# Reshaping a minibinder against a nucleotidyltransferase

The target is a polymerase beta nucleotidyltransferase domain-containing protein from the Parcubacteria group.

Target sequence: MKKLKFSAEERTKLKHLGVDAVILFGSRAIGMAREKSDFDIGILVRDPKIIFSPEKKSTLYDQLYDILSENIRQLVNIDIVFLQNVSAELQAHVMKHGKILYESDPNAFPNFKEQVMLQYADFAPLRTIFQSGTLSHIQ

Starting binder: SDEEVLEKILEYAKKALKEGRLAELQFAIYQFGSVLQNVDVDYKGIIEITEKLLEMLKKYAKDNDSEEAKDLVETLEVILEQMQ

Predicted complex (target, then binder):
């Protein structure tokens, strides 16, 4: 399996885009992937305001997809998620099983992981309600 | 219902703010914004609750001279703009 490595130019682009970390998760992160398996990519951004603005989020998504598709160069699905903008269950999964591919700030991922794991434990009373709402959107 | 999910997240956020628990408040605000992007609801009642939370958060940020709270004010303002 090809492990993603970013060139100096790619790392410079990622830093300029405000990306604090790029995390591989899913089957490729746990060593269960096949050639056709998806690339599941988690992005930690410095400024969450960007990803809560749909237009800015879409622009950033496209820019990240271009960088990743040029790096991977395979006809496989690349699923990009912004870690501040996903369910707590997915956040916890990525924090437990994800592999860091890139960091511009070595403290960003550990700090986010700590907050997610603490809040995930406290989040239990609302978990059923979030899953119910999440299920209503799954197509 | 999706409206009930949004309301419960906002009530959790309000409780966290009243107790000065900014990490839990941030978590709740991010979850609120995330769910909001994936639902199609009548926002009218949710807007009113969100505006009240924003007012409380602005007061907290000023009273405590808190950069963390100021950042959350800005984030919640962006989220509120989506609802208009």
């Amino acid at each position: 399996m090809k492990k993603l490595k970013f060139s100096a130019e790619e790392r410079t682009k990622l830093k300029h885009l405000g990306v604090d970390a790029v995390i591989l998760f899913g089957s490729r992160a746990i060593g269960m992937a096949r050639e056709k398996s998806d690339f599941d990519i988690g992005i930690l951004v410095r400024d969450p305001k960007i990803i809560f603005s749909p237009e800015k989020k879409s622009t950033l998504y496209d820019q990240l997809y271009d960088i990743l598709s040029e790096n991977i160069r395979q006809l496989v699905n690349i699923d990009i998620v912004f870690l501040q903008n996903v369910s707590a269950e997915l956040q916890a999964h990525v924090m437990k099983h994800g592999k860091i591919l890139y960091e511009s700030d070595p403290n960003a991922f550990p700090n986010f992981k700590e907050q997610v794991m603490l809040q995930y434990a406290d989040f239990a009373p609302l978990r059923t309600i979030f899953q119910s709402g999440t299920l209503s959107h799954i197509q | 219902s999706d409206e009930e999910v949004l309301e419960k997240i906002l009530e959790y956020a309000k409780k966290a703010l009243k107790e000065g628990r900014l990490a839990e408040l941030q978590f709740a605000i991010y979850q609120f914004g995330s769910v909001l992007q994936n639902v199609d609801v009548d926002y009218k009642g949710i807007i009113e609750i969100t505006e009240k939370l924003l007012e409380m958060l602005k007061k907290y940020a000023k009273d405590n001279d808190s950069e963390e709270a100021k950042d959350l004010v800005e984030t919640l303002e962006v989220i509120l703009e989506q609802m208009q």

All structures and binding effects described here come from computation, not measurement.

## Step 1: V39A

What happens when Val39, in a binder loop, shrinks to alanine?

Prediction: Computed binding stays about level. Valine only grazes the target's His137, so alanine has little to lose. The starting design remains the parent, the best design so far.

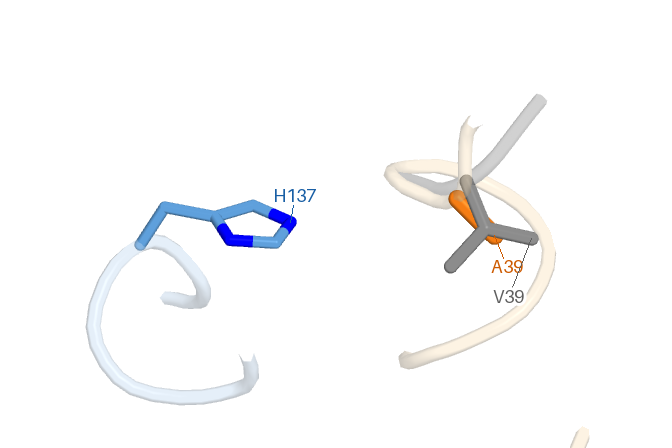
V39A near target His137, with the old side chain gray, the new one orange and target residues blue. These views use one predicted model apiece and draw its polar contacts as dashes; the text follows the consensus of the predictions, so the two can differ.

## Step 2: D2R and Y30L

What about arginine in helix 1 together with leucine in helix 2?

Prediction: The pair is expected to reduce affinity and is dropped. Binder Leu30 meets the same target residues as tyrosine, Pro48, Phe52 and Gln84, while Arg2 loses a faint contact with target His137. Leucine may cover this patch less well than an aromatic ring, but the charge reversal could also matter.

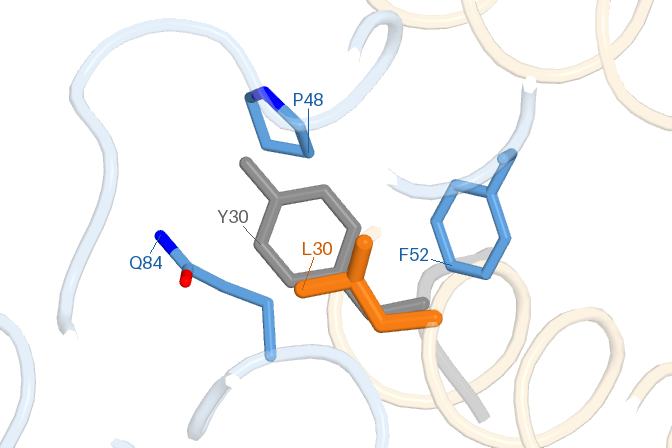
Y30L with target Pro48, Phe52 and Gln84.

## Step 3: L36Y and Q37S

How do these neighboring replacements in helix 2 fare?

Prediction: Computed binding goes down, so the parent stays. Binder position 36 makes no lasting target contact either way. Gln37 hydrogen-bonds to the target's Lys57, Asn85 and Ile51 backbone, whereas the shorter serine merely brushes Asn85. Those lost bonds are a plausible cost, though the added bulk at 36 may contribute.

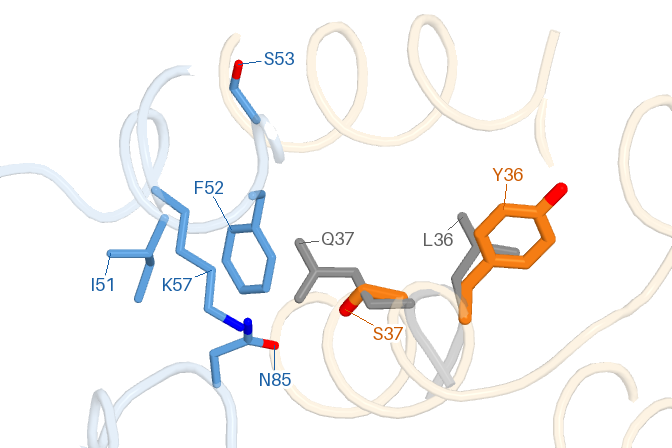
L36Y and Q37S with target Ile51, Lys57 and Asn85.

## Step 4: K8F

Does an aromatic ring in place of helix 1's Lys8 matter?

Prediction: Expected affinity hardly moves. Phenylalanine keeps lysine's contact with target Ile129 and adds Pro125, but this extra nonpolar contact earns it no place in the parent.

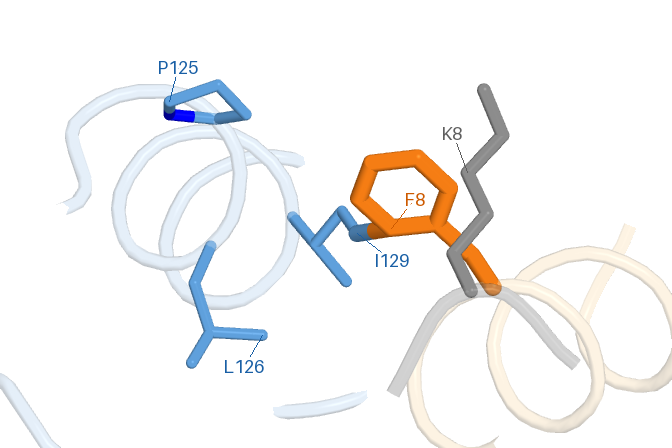
K8F with target Pro125, Leu126 and Ile129.

## Step 5: F27L

Can leucine stand in for Phe27 in helix 2?

Prediction: Computed binding holds steady. Phenylalanine lies against the target's Ala88, Gln119 and Phe123; leucine keeps Gln119 and turns to Phe112, Gln115 and Val116. This surface seems to accommodate different nonpolar shapes. The parent retains phenylalanine.

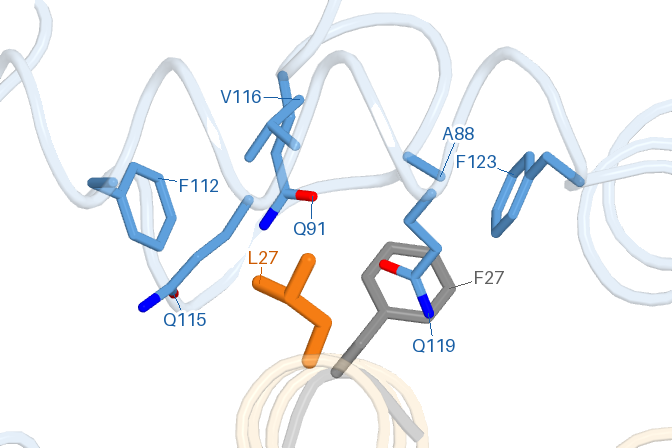
F27L with target Ala88, Phe112, Val116 and Gln119.

## Step 6: F27Y

And if that ring gains a hydroxyl instead?

Prediction: F27Y is predicted to weaken binding and is discarded. Tyrosine still meets the target's Gln119 and Phe123 but loses Ala88. Leucine loses Ala88 too, without penalty, so the likelier problem is a polar hydroxyl with no hydrogen-bond partner on the target.

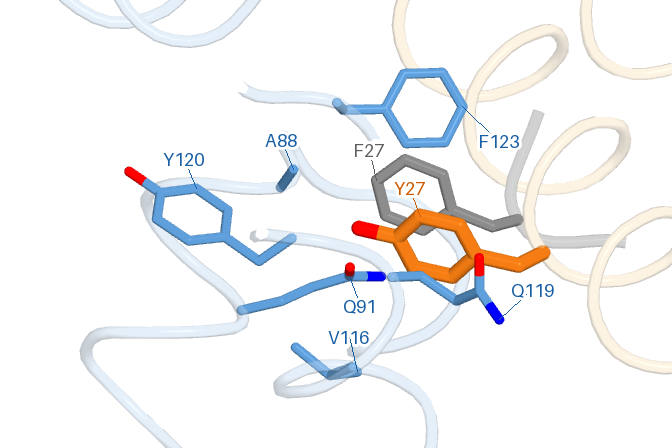
F27Y with target Ala88, Gln119 and Phe123.

## Step 7: Q26M and S34Y

What follows from placing methionine and tyrosine in helix 2?

Prediction: The pair is expected to enhance affinity, and this design becomes the parent. Binder Met26 gives up glutamine's hydrogen bond to target Gln115. Where Ser34 meets only target Asn85, Tyr34 spreads over the loop of Asn85, Val86 and Ser87. That wider coverage is an appealing explanation, although neither replacement is tested alone.

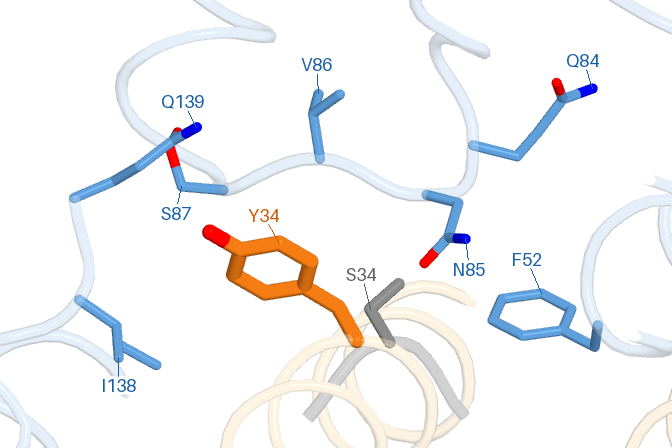
S34Y with target Asn85, Val86 and Ser87.

## Step 8: E24D

Does shortening Glu24 in helix 2 make a difference?

Prediction: Computed binding is essentially unchanged, and glutamate stays. In this parent it only skims target Gln119, as does aspartate, which carries the same charge.

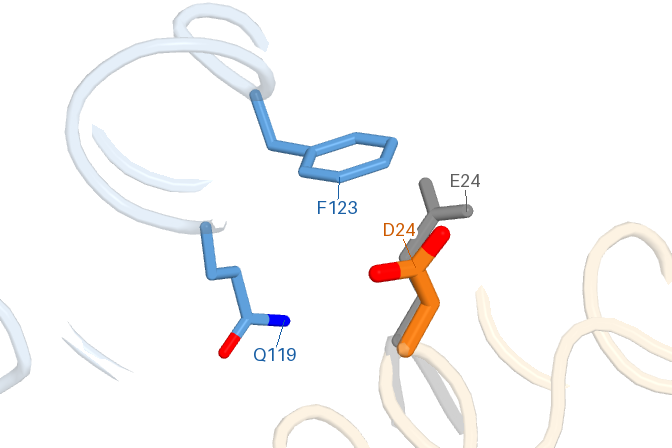
E24D with target Gln119 and Phe123.

## Step 9: K8V

What if Lys8 in helix 1 becomes a short, branched valine?

Prediction: Affinity is expected to remain similar. Valine loses the contact with target Ile129, while binder Tyr12 picks up target Phe123. Lysine is kept, though its contact seems dispensable.

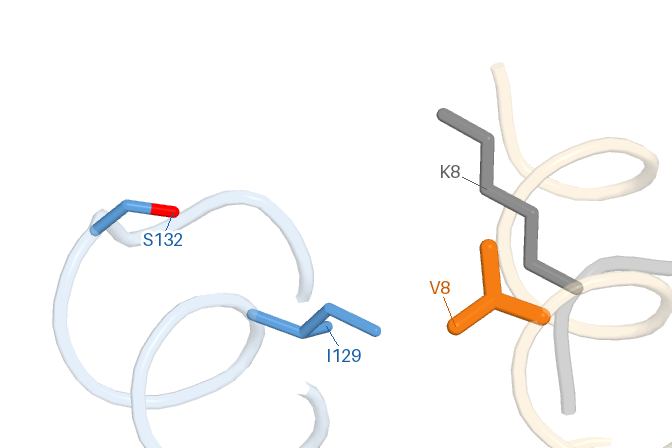
K8V with target Ile129 and Ser132.

## Step 10: D2N and K8Q

How does helix 1 respond when two charges become neutral amides?

Prediction: Computed binding barely shifts, leaving the parent in place. Binder Asn2 loses aspartate's glancing contacts with target Thr134, Leu135 and His137, and Gln8 only grazes target Ile129. Neither charge appears essential.

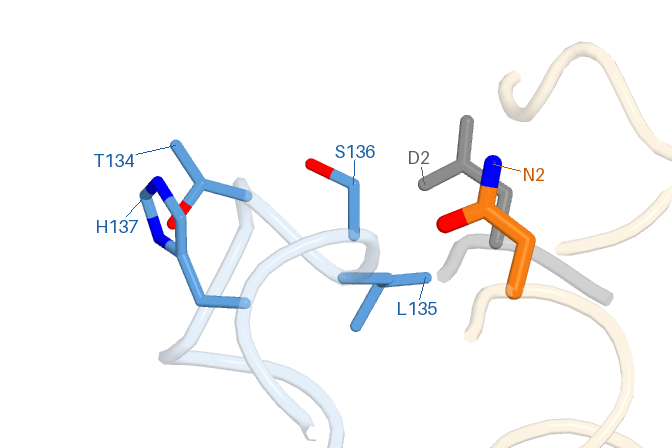
D2N with target Thr134, Leu135 and His137.

## Step 11: F27M and E74A

What comes of methionine in helix 2 with alanine in helix 4?

Prediction: Little change in affinity is expected, and neither is adopted. Binder Met27 keeps target Val116 and Gln119 but loses Phe112 and Gln115. Ala74 still touches target Lys49 without glutamate's salt bridge. The bridge may be worth little, or a new hydrogen bond from binder Tyr12 to target Gln119 may compensate.

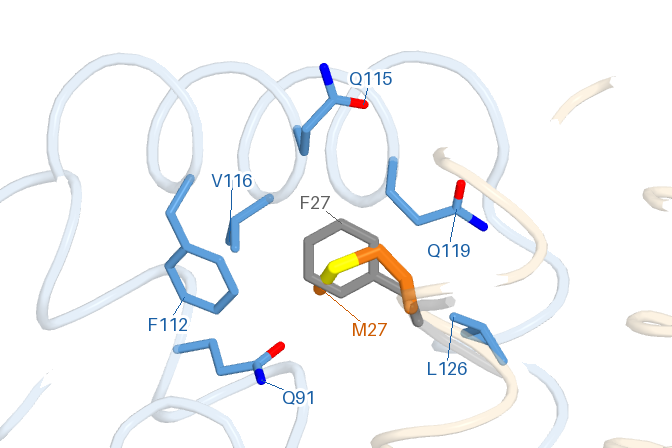
F27M with target Phe112, Gln115, Val116 and Gln119.

## Step 12: Y30W and Q37S

How does helix 2 take a larger ring at 30 and serine at 37?

Prediction: Computed binding stays much the same, as does the parent. Binder Trp30 keeps target Pro48, Phe52 and Gln84 and adds Phe112, which binder Phe27 relinquishes. Ser37 loses the hydrogen bond to target Asn85. The effects may cancel, or glutamine may matter less here, since it already lacks its bonds to target Ile51 and Lys57.

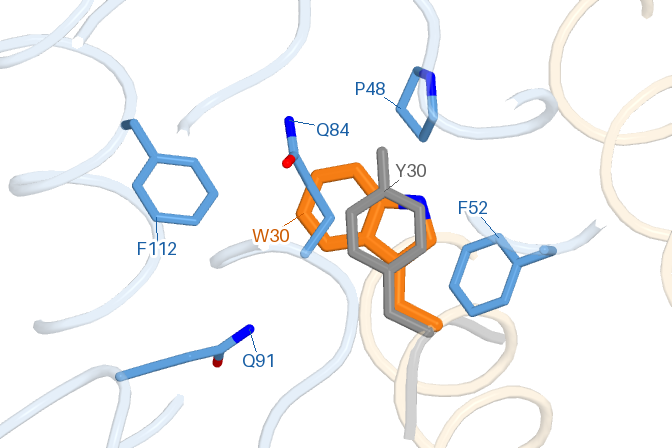
Y30W with target Pro48, Phe52, Gln84 and Phe112.

## Step 13: Y12W

What does tryptophan do in place of helix 1's Tyr12?

Prediction: Y12W is predicted to strengthen binding and joins the parent. Tyrosine rests on the target's Pro125 and Leu126; tryptophan also reaches Ile129, which now meets binder Ile9 instead of Val5. The broader ring probably buries more of this hydrophobic helix face.

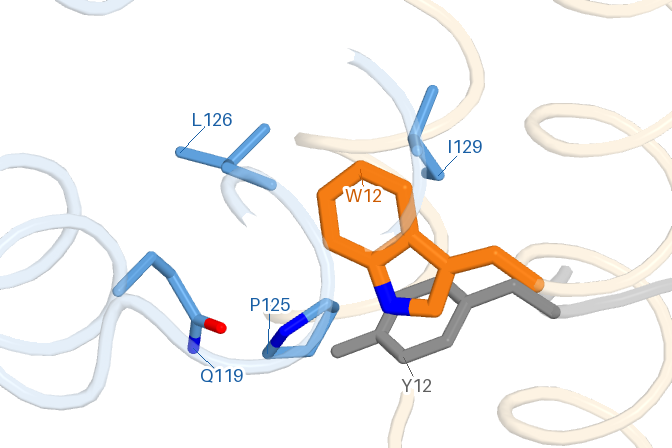
Y12W with target Pro125, Leu126 and Ile129.

## Step 14: E4L and Y34R

What results from leucine in helix 1 and arginine in helix 2?

Prediction: Computed binding goes down sharply, and both are rejected. Binder position 4 has no stable target contact before or after. Arg34 keeps tyrosine's loop contacts and adds a hydrogen bond to the target's Gln139 backbone, but binder Gln31 loses its packing and backbone hydrogen bond with target Ala88. A flexible, charged side chain may suit this loop poorly, though leucine could share the blame.

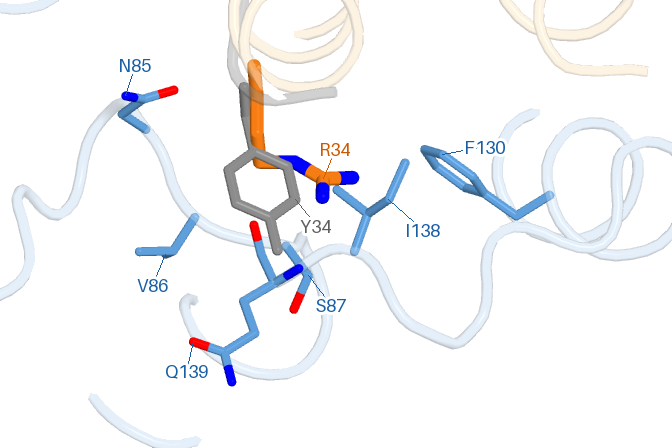
Y34R with target Asn85, Val86, Ser87 and Gln139.

## Step 15: E4Q

What if Glu4 in helix 1 simply loses its charge?

Prediction: Expected affinity is about the same, so glutamate remains. Neither side chain holds a target contact. This hints that arginine is the costlier replacement in step 14, although glutamine is an imperfect stand-in for leucine.

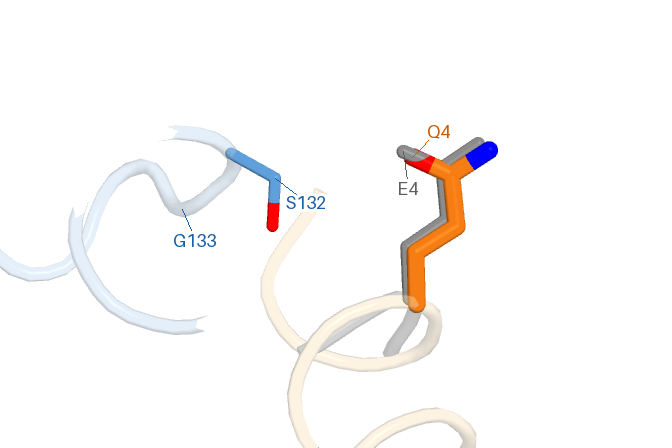
E4Q with target Ser132 and Gly133.

## Step 16: Y30W and T75I

How does tryptophan in helix 2 combine with isoleucine in helix 4?

Prediction: Together they are expected to reduce affinity, and the parent stands. Binder Trp30 trades target Pro48 for Phe112, while Ile75 adds Pro48 to threonine's contact with target Phe52. Binder Trp12 also loses target Pro125 and Ile129. Two enlarged side chains around Phe52 may shift the whole binder.

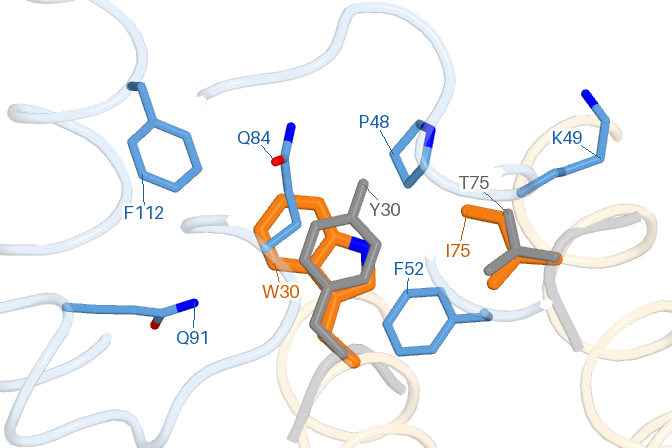
Y30W and T75I with target Pro48, Phe52 and Phe112.

## The final design

The best design comes from step 13 and carries Y12W, Q26M and S34Y. Its modelled interface is confident, and it is predicted to bind far more strongly than the start.

Final binder: SDEEVLEKILEWAKKALKEGRLAELMFAIYQFGYVLQNVDVDYKGIIEITEKLLEMLKKYAKDNDSEEAKDLVETLEVILEQMQ

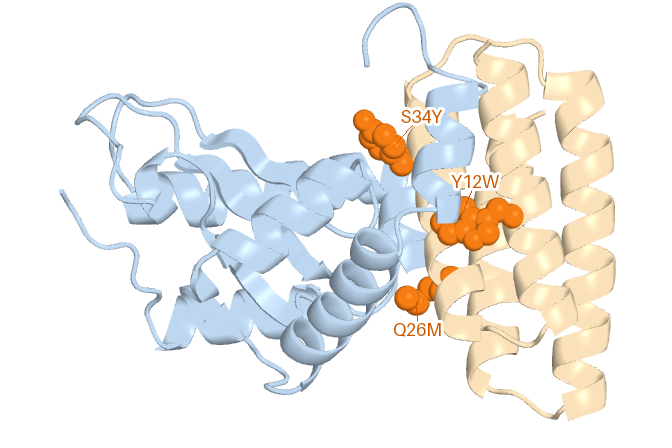
The final complex, with the target pale blue, the binder pale orange and side chains that differ from the start as orange spheres.

## What this target wants

The predictions favor broad aromatic side chains at two binder positions: tryptophan at 12, against target Pro125, Leu126 and Ile129, and tyrosine at 34, along target Asn85 to Ser87. The evidence for Tyr34 comes only from paired replacements.

Binder position 27 suits a nonpolar side chain, whether phenylalanine, leucine or methionine, near target Val116 and Gln119. Binder Tyr30, Thr75, Val78 and Ile79 gather around target Phe52, and no tested alternative at 30 or 75 yields a better design. Binder Gln31 and Gln37 supply hydrogen bonds to the target's Val86 and Ala88 backbone and to Asn85, respectively.

The predictions argue against tyrosine at binder position 27 and, less directly, against arginine at 34, leucine at 30 or enlarging 30 and 75 together. Modest replacements at 2, 4, 24 and 39, and all those tried at 8, leave computed binding about where it is.